Substitutions in a nanobody designed against a Rieske domain-containing protein

The target is a Rieske domain-containing protein from Gemmatimonadota.

Target sequence: MRWRRNYDMVDQNQSHVWTRVAGLDQCAPGNLLGVEADGLRIVLANVDGTIYALEDQCSHQDLPLSDGYLEDDQVECIYHGARFDACTGTATALPGIKPVTTFNVDIRGGDIYVEIAG

Starting nanobody sequence: EVQLLESGGGEVQPGGSLRLSCAASGFTISDNPMTWYRQAPGKQREWVSVIYDSGITYYAESVKGRFTISRDNAKNTLYLQMSSLRAEDTAVYYCVRDVYQKSKHEFYGDKYWGQGTLVTVKP

None of these binders has been made or assayed, so every structure and every effect on binding is a prediction.

The first variant carries Q101N, in the binder's CDR3, and its predicted effect is strongly negative. Gln101 only grazes target Val105, yet with asparagine the binder has no reliable modelled position on the target. The substitution keeps the amide and shortens the side chain by one carbon, and so faint a contact does not explain so large a loss. The starting design remains the parent sequence, the best so far and the one on which the next variant is built.

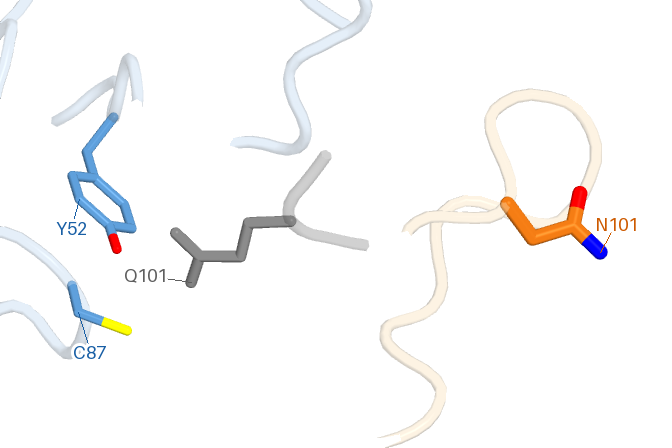
Q101N is overlaid on the parent's pose near target Tyr52 and Cys87, with the old side chain gray, the new one orange and target residues blue. The close-ups each come from a single predicted structure, whose polar contacts are dashed; the description keeps to bonds found in a majority of the models.

Y52M, in CDR2, also has a large negative predicted effect. The binder's Tyr52 rests against target Leu24, Gly49 and Ile107 and hydrogen bonds to the backbone of that glycine. With methionine, no dependable pose emerges. Methionine is hydrophobic but has neither a flat ring nor a hydroxyl, which suggests that this patch needs more than nonpolar bulk.

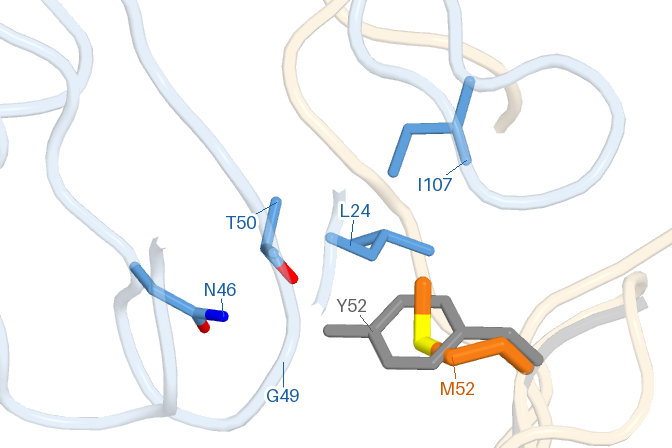
Y52M is overlaid on the parent's pose among target Leu24, Asn46, Gly49, Thr50 and Ile107.

For Y58I, further along CDR2, the predicted effect is sharply negative. Tyr58 hydrogen bonds to the backbone of Leu24, in a target helix, and lies against Ala28 and Pro29 in the following loop. The variant cannot be placed with confidence. Short, branched isoleucine probably cannot span both sites, and its side chain offers no hydrogen bond.

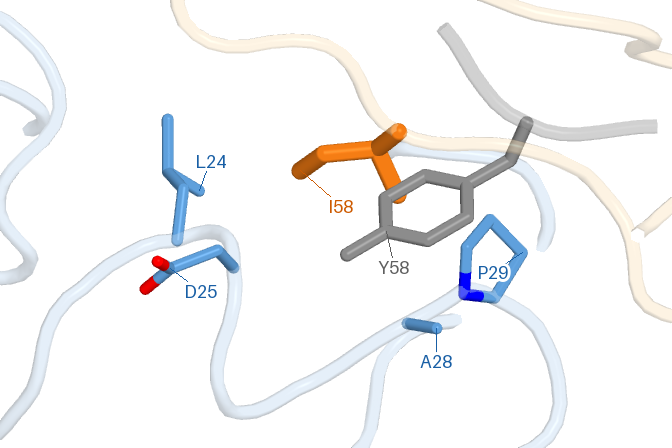
Y58I appears with target Leu24, Asp25, Ala28 and Pro29.

K111T, in CDR3, gives a strongly negative predicted effect. Lys111 donates a hydrogen bond to Thr50 on a target strand, and the threonine variant has no trustworthy pose. Threonine can form hydrogen bonds too, but it may be too short to reach this partner.

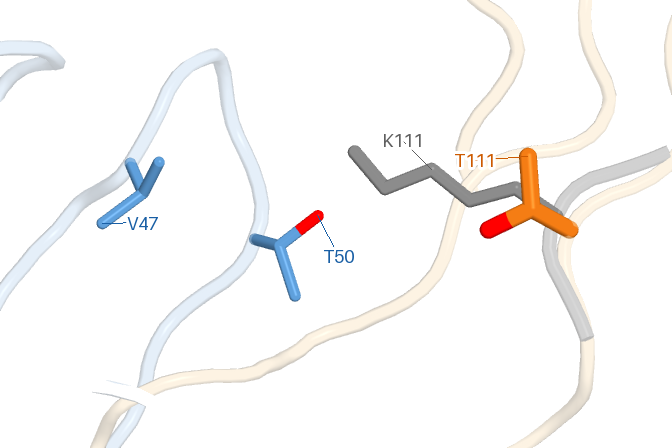
K111T is overlaid on the parent's pose beside target Val47 and Thr50.

The predicted effect of Y52P is heavily negative. Proline removes the ring that meets target Leu24, Gly49 and Ile107, along with the hydroxyl, and the binder's placement becomes uncertain. It may also distort the CDR2 backbone, although the methionine result suggests that losing tyrosine is damaging enough.

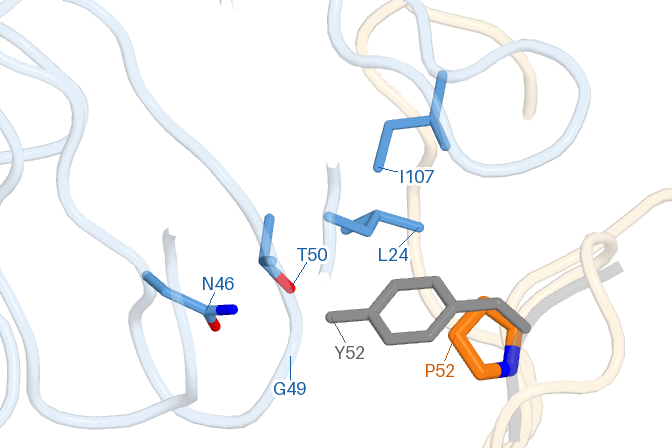
Y52P is overlaid on the parent's pose among target Leu24, Asn46, Gly49, Thr50 and Ile107.

Y58F+F107L changes CDR2 and CDR3 together, with a large negative predicted effect. Phenylalanine keeps the ring that lay against target Ala28 and Pro29 but lacks the hydroxyl for bonding to target Leu24. The binder's Phe107 has no stable contact to lose. The variant has no reliable pose, and while the missing hydroxyl is a plausible cause, the pair does not show which substitution is responsible.

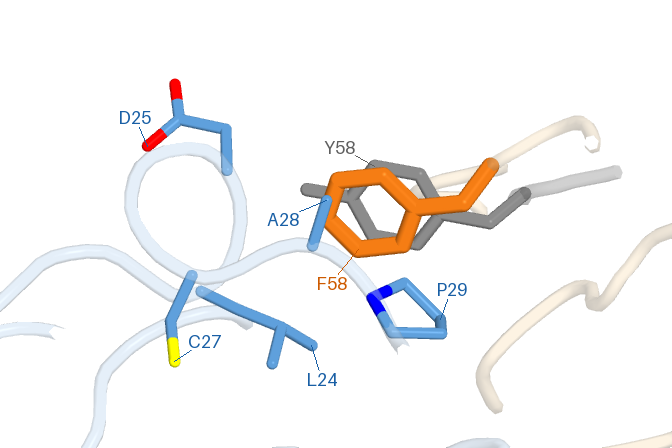
Y58F appears with target Leu24, Asp25, Cys27, Ala28 and Pro29.

With Y58M, the predicted effect is again strongly negative. Flexible methionine could in principle cover target Ala28 and Pro29, but it cannot replace tyrosine's hydrogen bond to target Leu24. No convincing complex is modelled, so hydrophobic contact alone seems insufficient here.

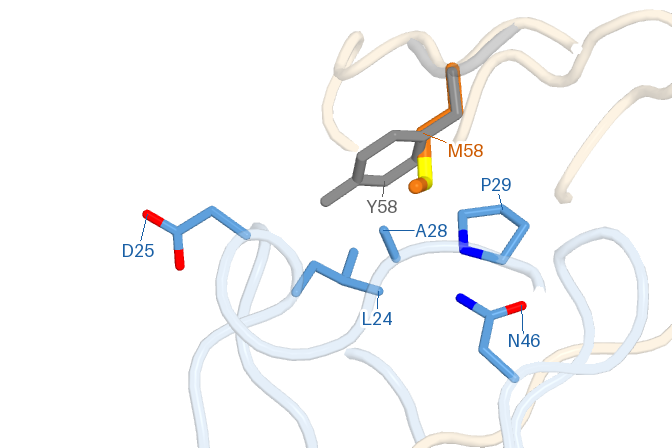
Y58M is overlaid on the parent's pose near target Leu24, Asp25, Ala28, Pro29 and Asn46.

Y58N has a very negative predicted effect, and its pose is unresolved. Asparagine can donate a hydrogen bond, but it probably falls short of the backbone of target Leu24 and offers little surface to the neighbouring loop. Polarity alone appears insufficient as well.

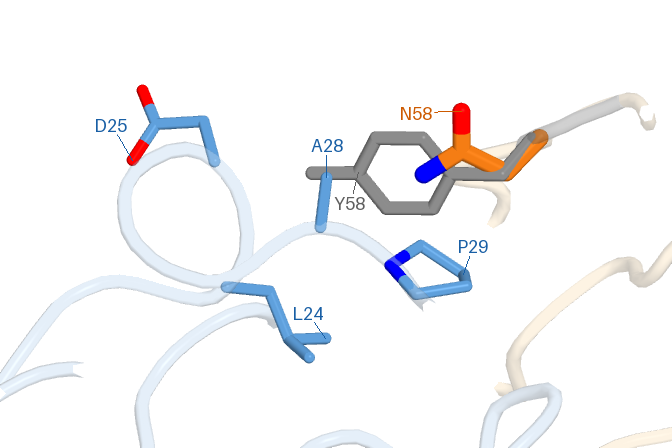
Y58N is overlaid on the parent's pose near target Leu24, Asp25, Ala28 and Pro29.

For S103N+Y108R, both in CDR3, the predicted effect is positive. Ser103 brushes target Asn104, whereas Asn103 makes no lasting contact. Conversely, Tyr108 has no lasting contact, whereas Arg108 brushes target Asn104. The binder shifts, and its Gln101 settles against that same asparagine. The gain may come from this repositioning, but neither substitution can be credited alone. Both are carried into the new parent sequence.

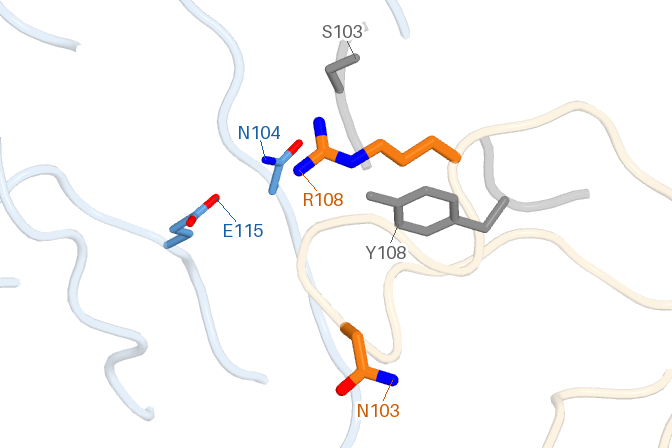
S103N+Y108R appears with target Asn104 and Glu115.

On this new parent, Y58L has a strongly negative predicted effect. Tyr58 still bonds to target Leu24 and covers target Ala28 and Pro29, and leucine leaves the binder without a credible pose. The altered CDR3 apparently does not compensate for losing the ring and hydroxyl.

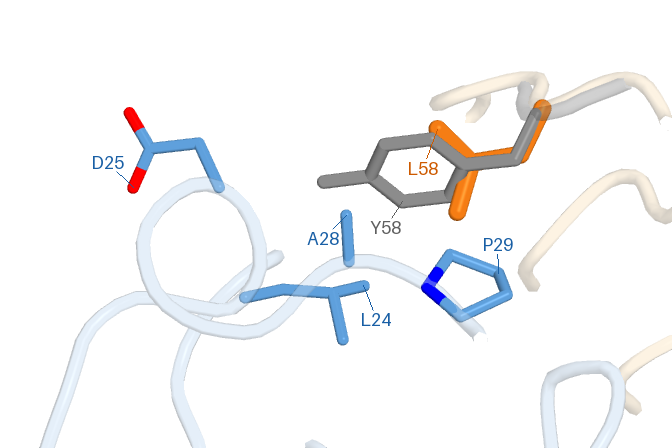
Y58L is overlaid on the parent's pose near target Leu24, Asp25, Ala28 and Pro29.

R108L produces a large negative predicted effect. Arginine's light touch on target Asn104 disappears, and leucine finds no steady partner. The binder also moves, so that its Tyr52, Ser54 and Gln101 lose their packing against target Ile107, Gly109 and Asn104, respectively. A long, positively charged side chain may help orient the binder on this acidic target, even with little direct contact.

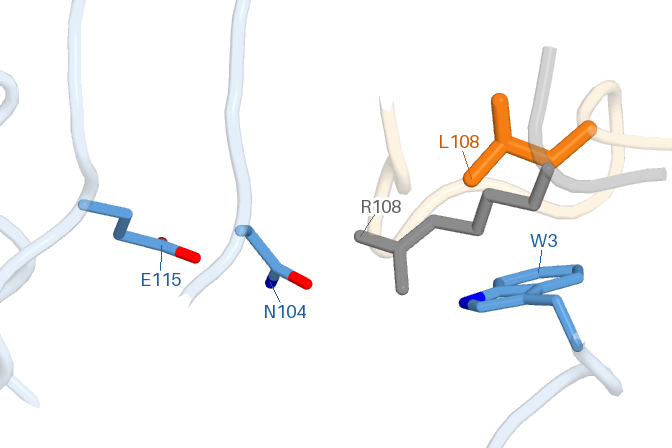
R108L appears with target Trp3, Asn104 and Glu115.

The predicted effect of Q101G is roughly neutral. Gln101 lies against target Asn104, while glycine, in a shifted pose, only skims target Thr50, Ile51 and Val105. Hydrogen bonds form from the binder's Val99 backbone to target Thr50, between the backbones of binder Tyr100 and target Ile51, and from binder Lys102 to target Thr102. Meanwhile the binder's Asp98 and Lys111 lose their bonds to target Thr50. Glycine's flexibility may permit an even trade that asparagine does not. The parent sequence keeps Gln101.

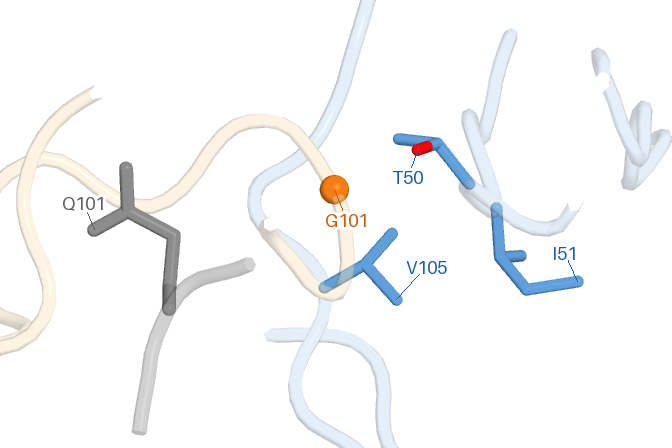
Q101G appears with target Thr50, Ile51 and Val105, with the parent overlaid on the variant's pose.

F107G, in CDR3, has a positive predicted effect. Phe107 has no consistent contact, while glycine lightly touches Cys87 in a target loop. The pose adjusts, bringing the binder's Tyr100 against target Ile51. Removing a bulky, unengaged ring may let CDR3 fit the surface better. This variant becomes the parent sequence.

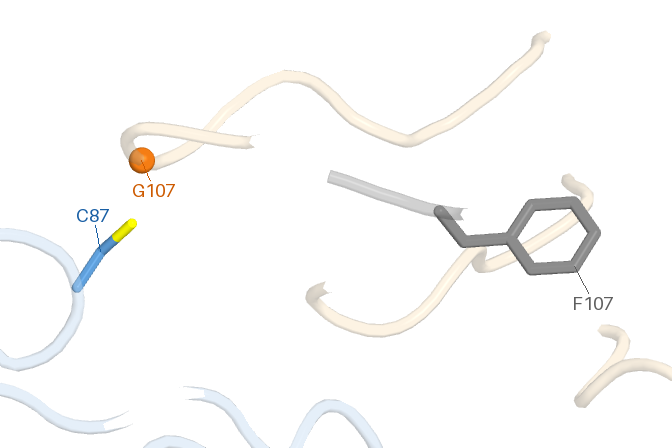
F107G appears beside target Cys87, with the parent overlaid on the variant's pose.

E106A+G107V is about neutral in its predicted effect. Neither glutamate nor alanine at binder position 106 steadily engages the target, and valine gives up glycine's faint contact with target Cys87. Unless the two substitutions offset each other, the benefit at position 107 probably owes more to removing phenylalanine than to glycine itself. The parent sequence is unchanged.

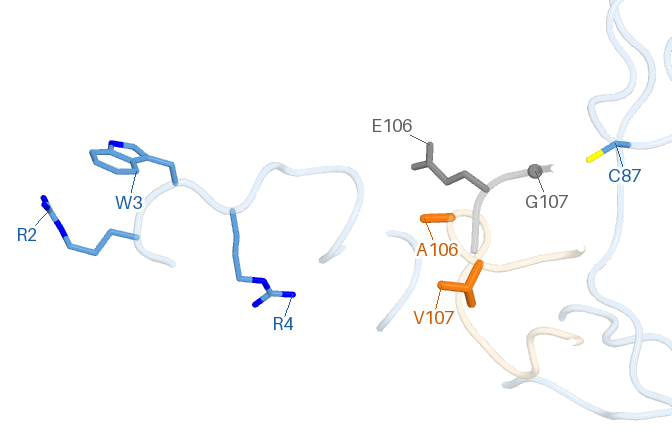
E106A+G107V appears with target Arg2, Trp3, Arg4 and Cys87.

N103S returns this CDR3 position to serine, and the predicted effect is positive. Both residues merely graze target Asn104, so the local contact does not explain the gain. As the binder shifts, its Ile56 meets target Asp25, its Gln101 meets target Asp106, and its Tyr100 forms a backbone-to-backbone hydrogen bond with target Ile107. In exchange, binder Tyr52 loses a hydrogen bond to target Asn46, and binder Ser54 and Asp98 lose packing against target Gly109 and Thr50, respectively. The smaller serine may ease this rearrangement, and it is kept. The result also suggests that Y108R supplied the benefit in the earlier pair.

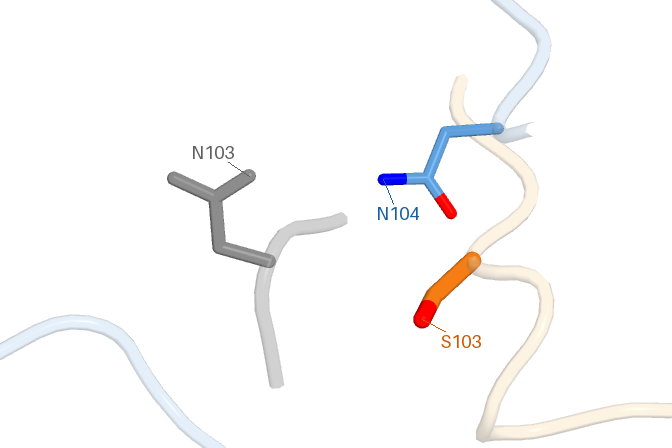
N103S appears beside target Asn104, with the parent overlaid on the variant's pose.

The best design overall differs from the start by F107G+Y108R. Their combined predicted effect is strongly positive, and the interface is modelled with confidence.

Final nanobody sequence: EVQLLESGGGEVQPGGSLRLSCAASGFTISDNPMTWYRQAPGKQREWVSVIYDSGITYYAESVKGRFTISRDNAKNTLYLQMSSLRAEDTAVYYCVRDVYQKSKHEGRGDKYWGQGTLVTVKP

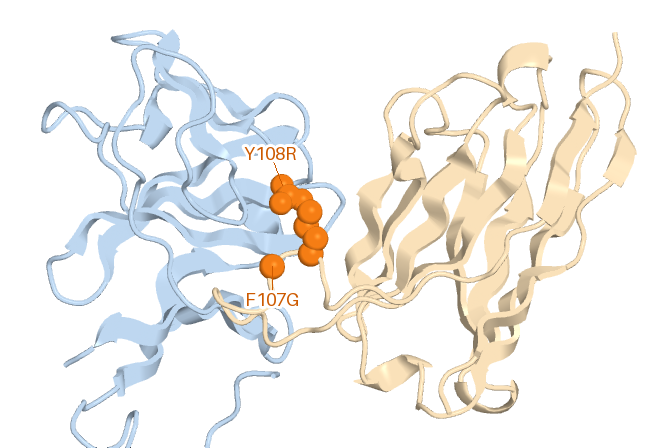
The whole final complex shows the target in pale blue and the binder in pale orange, with orange spheres marking F107G+Y108R.

The predictions favor a binder with tyrosine at CDR2 positions 52 and 58, each combining ring packing with a hydrogen bond to the target backbone, at Gly49 and Leu24 respectively. Around them, framework Tyr37 and Trp47 pack against and hydrogen bond to target Asp48, with Trp47 also covering target Pro29. The binder's Val50 meets target Gly49, and its Ile56 meets target Leu24 and Asp25. These supporting positions are not varied, so their roles rest on the modelled contacts alone.

In CDR3, the favored design directs Asp98 and the long Lys111 toward target Thr50. The backbones of binder Tyr100, Lys102 and Lys104 bond to target Ile107, Val105 and Asn104, respectively, and binder Gln101 lies against target Asp106. Position 108 favors arginine, which in the final model forms salt bridges with target Asp73 and Asp85 and rests on target Cys87. Small residues suit the nearby binder positions, with serine at 103 and glycine, or possibly valine, at 107. The predictions argue against replacing either of those two CDR2 tyrosines, and against asparagine at binder positions 101 and 103, phenylalanine at 107, leucine at 108 and threonine at 111.